# Shaping an antibody against a Flavobacteriia RNA-binding protein

The starting design is an antibody Fv, a paired heavy and light variable domain, set against an RNA-binding transcriptional accessory protein from Flavobacteriia. The target sequence may represent just one domain.

Target: MKNITNFGCFVDIGIKESGLVHISQLKVGFVSDVNEVVKLHQHVDVKVTEVDEDRKRIQLTMIL

Starting design: VH: EVQLVESGGGLVQPGGSLRLSCAASGFDFDESAIHWVRQAPGKGLEWVAGIIIWFDETYYADSVKGRFTISADTSKNTAYLQMNSLRAEDTAVYYCAREGTYEDNYGFYWGQGTLVTVSS VL: DIQMTQSPSSLSASVGDRVTITCRASQFVYSRHLAWYQQKPGKAPKLLIYGASSLQSGVPSRFSGSGSGTDFTLTISSLQPEDFATYYCQQSSYPSTTFGQGTKVEIK

Backbone model:
């Protein structure tokens, strides 16, 4: 877990590019605040949902 | 150092259009949320629009929906506010702001503002 | 949409006075998303308090914030000439942000 924003969290996935988990993808159900679900430097299990190679953006989910 | 510089303000007639720019530096623009906040003369701060750049996800205040469009160009580190069908009540100083994150203690960073005057 | 209601809308006070400004949210707001700003004419808002109660670097210790949930307070313990300004509370919960209507603090 690299950084926490209001809209989600950036995760180091072992490569140069960062991945982002949108707030809606942190868990099943409503999340009112990202900080209530995750902590900075926490290790989390994620799945890649989308890769935009041109923009170098990787979208992730924590809903496995 | 986080910097946000607004430009594109000016005088425009009712019904006209104007595009504001927000040139950003000193932070990861692509990983940020950018907002436009306006302040009419002698009035308070009013949130206008926001964009989550990574997802191209946009949100608008009811007062501007259908008339204003927020966008971003990551190759230029610049956000935009396209304002159409302008009305006298849109007269304000328009601020660009970067939403803070956990690392910034969630503090917003503000530009200096650009004045938009809508008058006959 | 979370509405933020400040009280009072304006006040007159003397140098040395203790000033209290309140901000009430229409629904629960986590303290980490609550901020207070000072604004002087012709200038952008200046951050005073973040996380409801934490003092921003460079802000005098006479400024303090308190509260949680729906009720938040900004206090100036001993008003100084440079503190005459308009003060705003802000909540920044996903996906949008909203401001209180502002409190103008004027010299008596």
């Amino acid at each position: 877990m690299k950084n926490i924003t209001n809209f989600g969290c950036f995760v180091d996935i072992g490569i140069k590019e960062s991945g982002l988990v949108h707030i809606s993808q942190l868990k099943v159900g409503f999340v009112s605040d990202v900080n209530e679900v995750v902590k900075l430097h926490q290790h989390v299990d994620v799945k890649v949902t989308e890769v935009d190679e041109d923009r170098k953006r990787i979208q992730l989910t924590m809903i496995l | 150092e986080v910097q946000l510089v607004e430009s594109g303000g000016g005088l425009v007639q009712p019904g006209g259009s104007l595009r504001l720019s927000c040139a950003a530096s000193g932070f990861d623009f692509d990983e940020s949320a950018i907002h436009w906040v306006r302040q009419a003369p002698g009035k308070g701060l009013e949130w206008v629009a926001g964009i989550i750049i990574w997802f191209d996800e946009t949100y608008y205040a009811d007062s501007v929906k259908g008339r204003f469009t927020i966008s971003a160009d990551t190759s230029k580190n610049t956000a935009y506010l396209q304002m159409n069908s302008l009305r006298a009540e849109d007269t304000a100083v328009y601020y660009c702001a970067r939403e803070g994150t956990y690392e910034d203690n969630y503090g917003f960073y503000w530009g200096q503002g650009t004045l938009v005057t809508v008058s006959s | 949409d979370i509405q933020m209601t400040q009280s009072p809308s304006s006040l007159s006070a003397s140098v040395g006075d203790r000033v209290t400004i309140t901000c009430r949210a229409s629904q629960f707001v986590y303290s980490r998303h609550l901020a207070w700003y000072q604004q002087k004419p012709g200038k952008a808002p200046k951050l005073l308090i973040y996380g409801a109660s934490s003092l921003q670097s460079g802000v005098p210790s006479r400024f303090s914030g308190s509260g949680s949930g729906t009720d938040f307070t900004l206090t100036i313990s001993s008003l100084q000439p440079e503190d005459f300004a308009t003060y705003y509370c802000q909540q920044s919960s996903y996906p949008s942000t909203t401001f209180g209507q502002g409190t103008k603090v004027e010299i008596k």

All structures and outcomes here are computed predictions, plausible but untested by experiment. Residues are numbered sequentially along each chain, not by an antibody scheme, and binder residues are marked heavy or light.

Heavy CDR-H2 lies across target F10, L20, H22 and R57, while heavy A33 and I52 rest against target F7. CDR-H3 follows the target from N3 to N6, pairing backbone to backbone with I4. Light R32 forms salt bridges with target D33 and E36, and light Y94 reaches target N6, F7, H22 and I23.

Each round mutates the template, the best design so far, and is compared with it.

## Round 1

Could heavy W54Y, F55V and Y102E, with light S92D, give the binder a tighter hold?

Result: Yes, a much tighter predicted hold. This variant becomes the template.

Heavy Y54 keeps tryptophan's packing on target F10, L20 and R57, and adds hydrogen bonds to the backbone of target S18 and I58. Tyrosine may suit this site because it pairs a ring with a hydroxyl. The smaller heavy V55 leaves target L20 and H22 but still touches Q59.

Heavy E102 retains the backbone pairing with target I4 and gains a hydrogen bond to target N35. Light D92 adds a side-chain bond to target N6. Since the mutations arrive together, none can take sole credit.

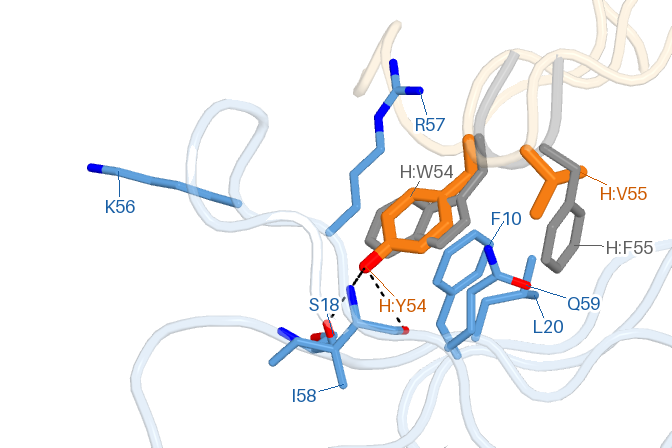
Heavy W54Y and F55V near target F10, L20, R57 and Q59, with old side chains gray, new ones orange and target residues blue. Throughout, dashed lines are the polar contacts of just the one model drawn; only those that persist from model to model count as bonds in the text.

## Round 2

Would you keep the heavy S32G and D56R variant or drop it?

Result: Drop it; predicted binding suffers.

Heavy D56 forms salt bridges with target R55 and R57. Arginine removes them and puts a positive charge beside target R55, so repulsion is a likely cause. Heavy position 32 only grazes target F7 before and after, although glycine could also loosen its loop.

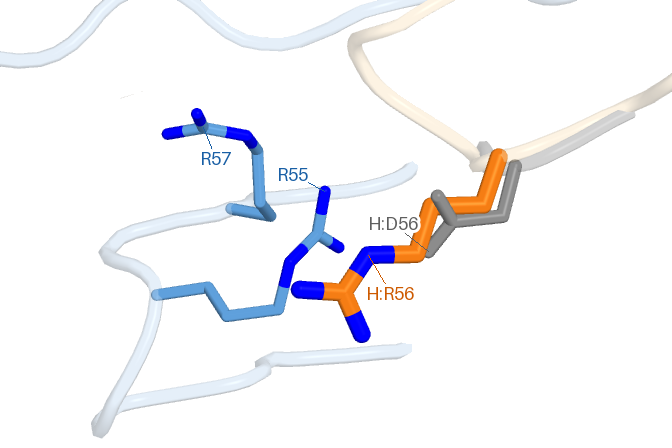
Heavy D56R beside target R55 and R57.

## Round 3

Would heavy I52W and Y106S help or hurt the interaction?

Result: Hurt, and badly, in the prediction.

Heavy Y106 lies against target T5 and N6 and hydrogen-bonds to N35, whereas the short serine makes no lasting contact. Heavy W52 still meets target F7, but heavy A33 loses its contact there, perhaps displaced by the larger ring. Either mutation could be responsible.

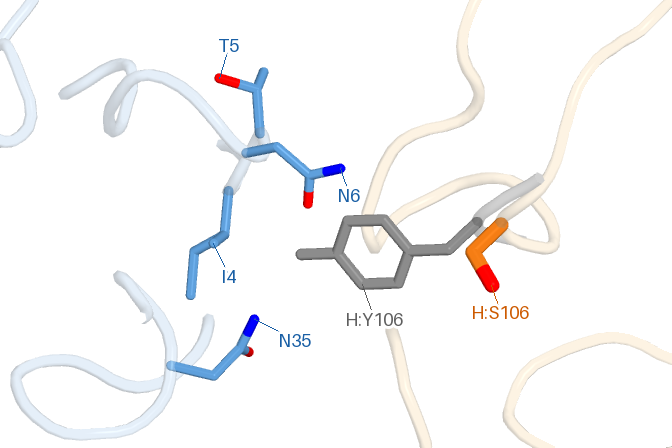
Heavy Y106S with target T5, N6 and N35.

## Round 4

Could heavy S32R tighten the binder's hold?

Result: No, the modelled hold stays similar, and the template is unchanged.

Arginine, like serine, only brushes target F7, so its length and charge find no new partner. Heavy E102 loses its bond to target N35 at no evident cost.

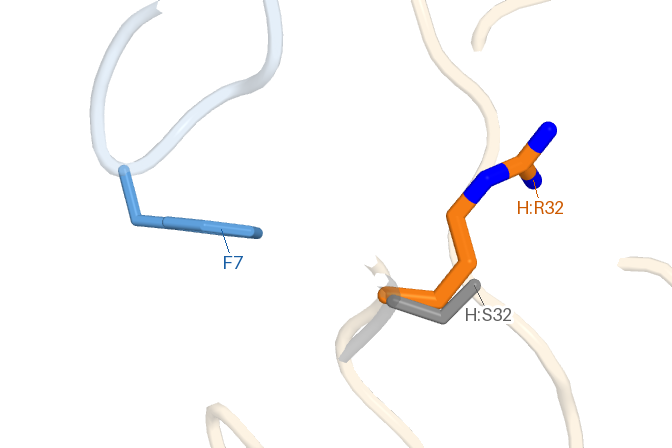
Heavy S32R near target F7.

## Round 5

Would you keep or drop a variant with heavy S32K and Y106G and light D92L and Y94H?

Result: Drop it; computed binding suffers greatly.

Heavy G106 gives up all of tyrosine's contacts. Light L92 keeps a backbone bond to target N6, but its nonpolar side chain cannot replace aspartate's hydrogen bond. Light H94 stays on target F7 and I23 while losing H22. Heavy K32 remains peripheral. The damage may come from several of these losses around target N6 and H22.

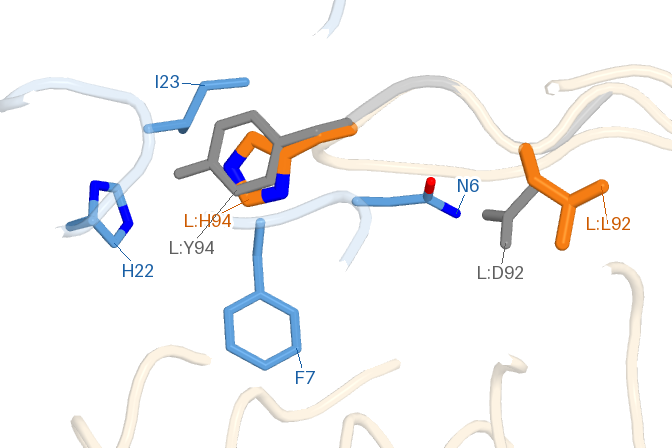
Light Y94H and D92L with target N6, F7, H22 and I23.

## Round 6

Would heavy I53L help or hurt?

Result: Neither, really, according to the prediction. The template stands.

Both residues bond to target R57 through their backbone, which probably explains why swapping similar side chains matters little. Nearby, heavy E31 gains a bond to target S18 and heavy Y54 loses one to target R57.

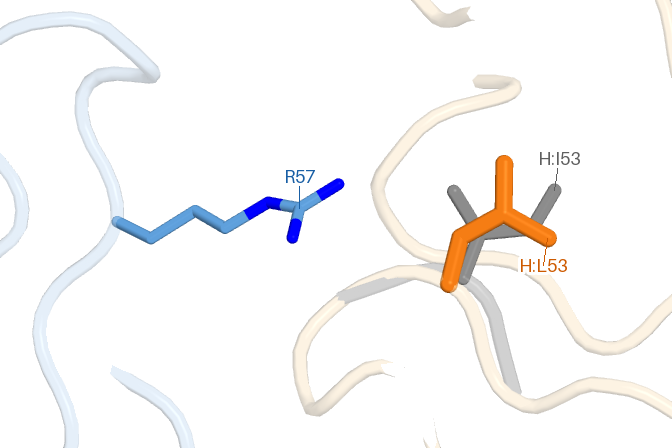
Heavy I53L beside target R57.

## Round 7

Could heavy E103D give a tighter hold?

Result: No, the predicted hold is about the same, so the mutation is not carried forward.

The shorter acid preserves both the backbone bond to target N3 and the packing against it. Glutamate's extra reach appears unnecessary here.

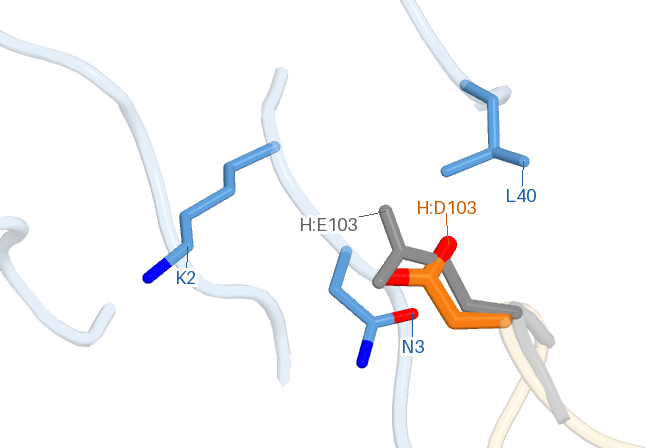
Heavy E103D with target K2, N3 and L40.

## Round 8

Would you keep the heavy A33R variant or drop it?

Result: Drop it; modelled binding falls sharply.

Arginine still touches target F7, but heavy E99 loses its packing on target N6, heavy E102 its bond to target N35, and heavy T74 its bond to target R57. A long, charged side chain probably fits poorly where alanine tucks against an aromatic ring, and disturbs the surrounding interface.

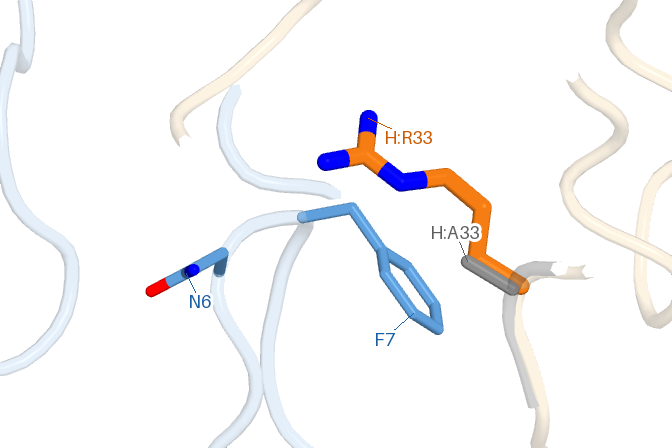
Heavy A33R next to target N6 and F7.

## Round 9

Would heavy Y54E help or hurt the interaction?

Result: Hurt; binding is expected to weaken.

Glutamate still lies against target F10, L20 and R57, but lacks tyrosine's bonds to the backbone of target S18 and I58. Heavy D30 also loses its salt bridge to target R57. Despite that nearby arginine, this partly hydrophobic site seems a poor home for an acid.

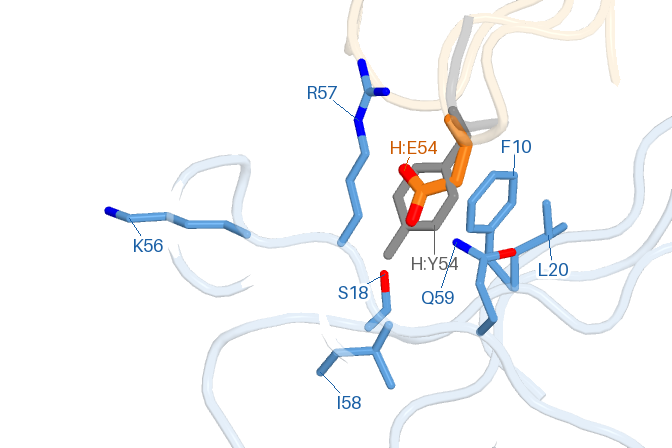
Heavy Y54E among target F10, S18, L20, R57 and I58.

## Round 10

Could heavy Y54W and T101I, with light R32H and H33T, tighten the hold?

Result: No, the predicted hold is far looser.

The variant cannot be placed reliably on the target, so its contacts are unknown. In the template, heavy Y54 bonds to the target backbone, heavy T101 to target N3, light R32 to target D33 and E36, and light H33 to target N6 and D33. Altering so many polar anchors at once may be too much.

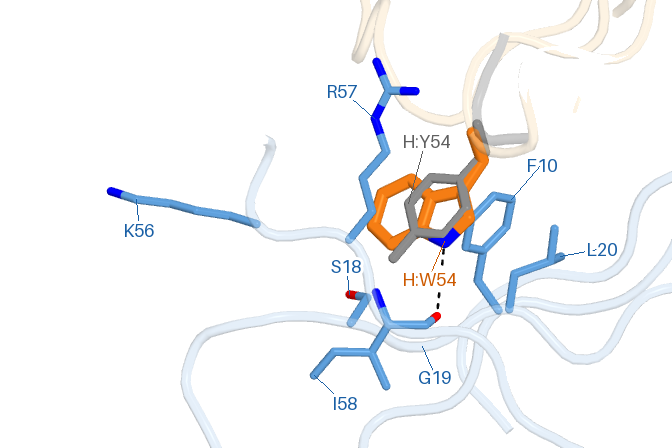
Heavy Y54W with target F10, S18, L20 and R57.

## Round 11

Would you keep heavy Y54D or drop it?

Result: Drop it; predicted binding suffers.

Aspartate gains a salt bridge with target R57 and a hydrogen bond to target Q59. However, tyrosine's bonds to target S18 and I58 disappear, as does the bridge from heavy D56 to target R55. As with glutamate, charge apparently cannot make up for the ring and its hydroxyl.

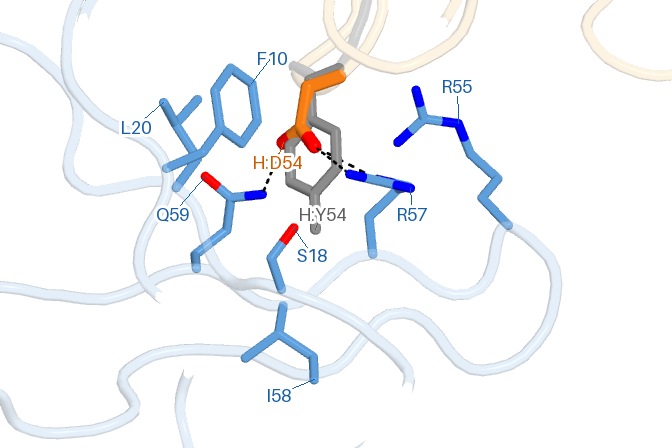
Heavy Y54D among target F10, L20, R55, R57 and Q59.

## Round 12

Would heavy E102I and E103H help or hurt?

Result: Neither, really; computed binding is similar, and the template stays.

Heavy I102 loses the bond to target N35 but keeps the backbone pairing with I4 and the packing on I4 and L40. Heavy H103 trades a backbone bond to target N3 for a bond to the backbone of target K2, and also touches L40. This stretch seems tolerant while the pairing survives, though the mutations could offset each other.

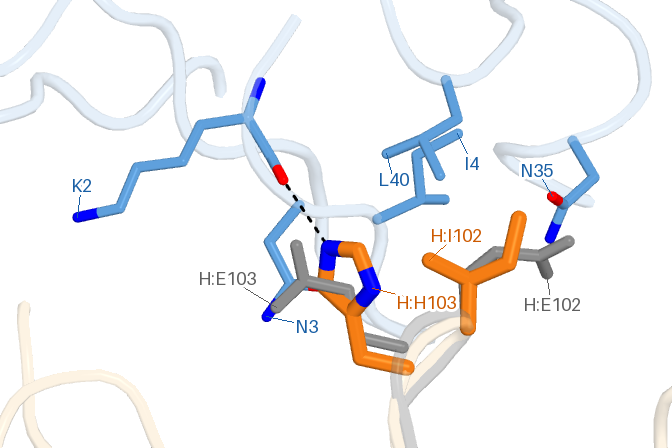
Heavy E102I and E103H along target K2, N3, I4, N35 and L40.

## Round 13

Could heavy I53L together with F108W give a tighter hold?

Result: Yes, a tighter predicted hold. Both mutations enter the template.

Heavy L53 keeps its backbone bond to target R57, and neither residue at heavy position 108 steadily touches the target. Since heavy I53L alone was neutral, the gain probably comes from the tryptophan or from the combination. Heavy Y106 now packs against target N35 and light Y94 against target N6, hinting at an indirect effect on loop positioning.

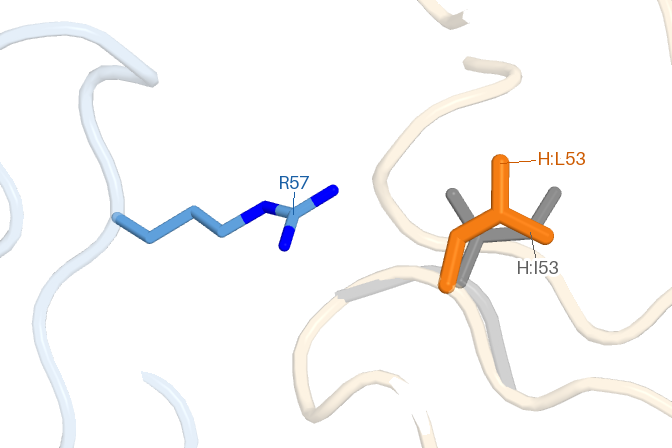
Heavy I53L with target R57.

## Round 14

Would you keep the light P95I variant or drop it?

Result: Keep it; modelled binding improves, making this the template.

Neither proline nor isoleucine has a lasting target contact, so direct contacts do not explain the gain. Removing proline's backbone constraint may let CDR-L3 settle differently: light Y94 gains packing on target H22, while light D92 loses its backbone bond to target N6 but keeps the side-chain one.

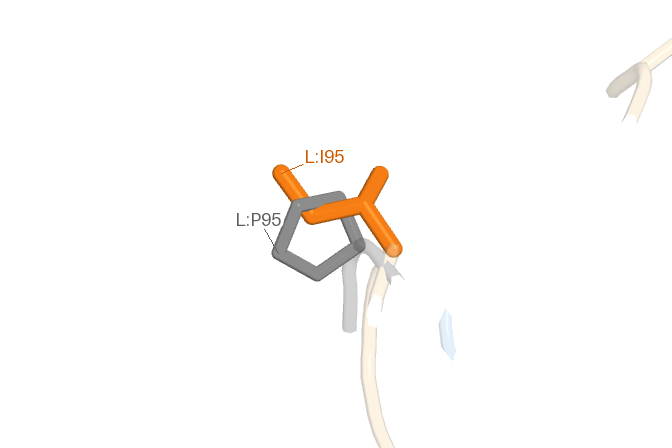
Light P95I, with no target residue close enough to be drawn.

## Round 15

Would heavy A33H, I52W, Y54E and E57A help or hurt?

Result: Hurt, severely, in the prediction.

No dependable binding arrangement emerges. The mutations enlarge both heavy A33 and I52 beside target F7, repeat the unfavorable acid at heavy position 54, and remove the side chain through which heavy E57 bonds to target H22. Their separate effects cannot be told apart.

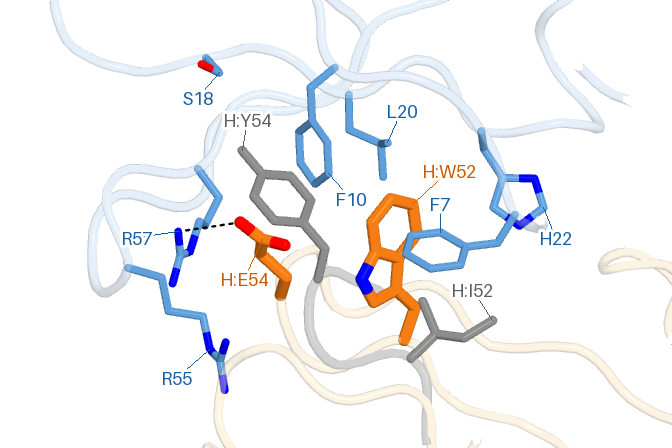
Heavy Y54E and I52W with target F7, F10, L20, H22 and R57.

## Round 16

Could heavy S32Y and Y54W, with light R32Y and D92S, tighten the hold?

Result: No, a far looser hold is predicted.

Light Y32 hydrogen-bonds to target D33, but being neutral it cannot keep arginine's salt bridges to D33 and E36. Heavy W54 packs much as tyrosine does, yet loses the bond to the backbone of target S18. Light S92 holds target N6 by its backbone instead of its side chain, and heavy Y32 only skims target F7. Lost charge pairing is a plausible contributor, though it is not isolated.

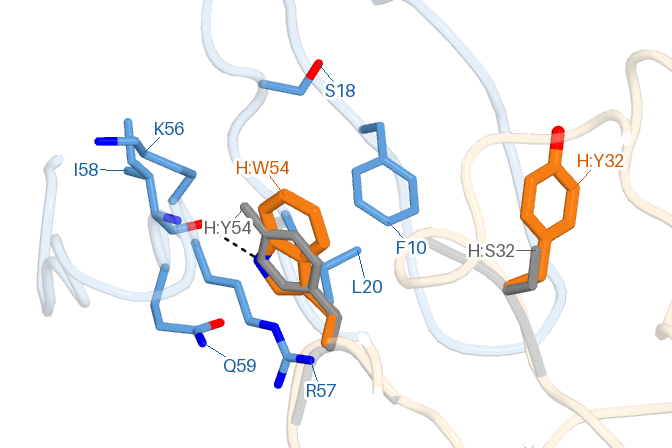
Heavy Y54W and S32Y with target F10, S18, L20, R57 and I58.

## The best design

The round 14 template is the best overall, with a confidently modelled interface and much better predicted binding than the start. It carries heavy I53L, W54Y, F55V, Y102E and F108W, plus light S92D and P95I.

Final design: VH: EVQLVESGGGLVQPGGSLRLSCAASGFDFDESAIHWVRQAPGKGLEWVAGIILYVDETYYADSVKGRFTISADTSKNTAYLQMNSLRAEDTAVYYCAREGTEEDNYGWYWGQGTLVTVSS VL: DIQMTQSPSSLSASVGDRVTITCRASQFVYSRHLAWYQQKPGKAPKLLIYGASSLQSGVPSRFSGSGSGTDFTLTISSLQPEDFATYYCQQDSYISTTFGQGTKVEIK

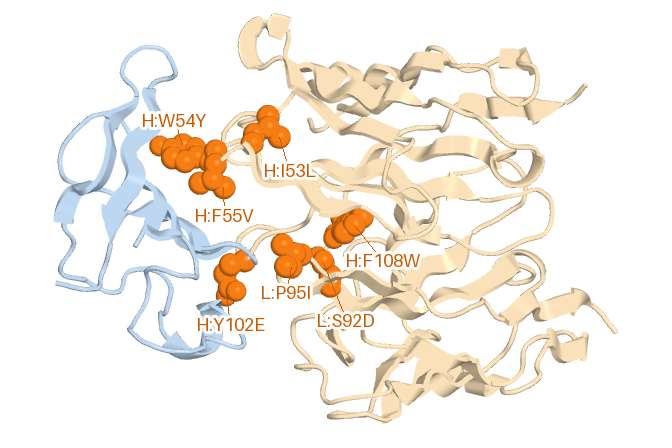
The whole final complex, with the target pale blue, the binder pale orange and side chains that differ from the start as orange spheres.

## What this target wants

The predictions favor tyrosine at heavy 54, packing on target F10 and L20 while bonding to the backbone of S18 and I58. They also favor a small residue at heavy 33 beside target F7. Acids at the first position and arginine at the second are unfavorable even as single mutations.

Evidence from combined mutations supports complementary charges: aspartate at heavy 56 for target R55 and R57, and arginine at light 32 for target D33 and E36. It likewise supports tyrosines at heavy 106 and light 94, and aspartate at light 92, around target N6. It argues against tryptophan at heavy 52 and against shrinking heavy 106.

Heavy 53, 102 and 103 appear more flexible in side-chain choice, provided the backbone contacts with target R57 and I4 remain, and heavy 32 tolerates arginine without gain. Away from direct contact, the predictions favor isoleucine at light 95, and tryptophan at heavy 108 alongside leucine at heavy 53, possibly because they help position the binding loops.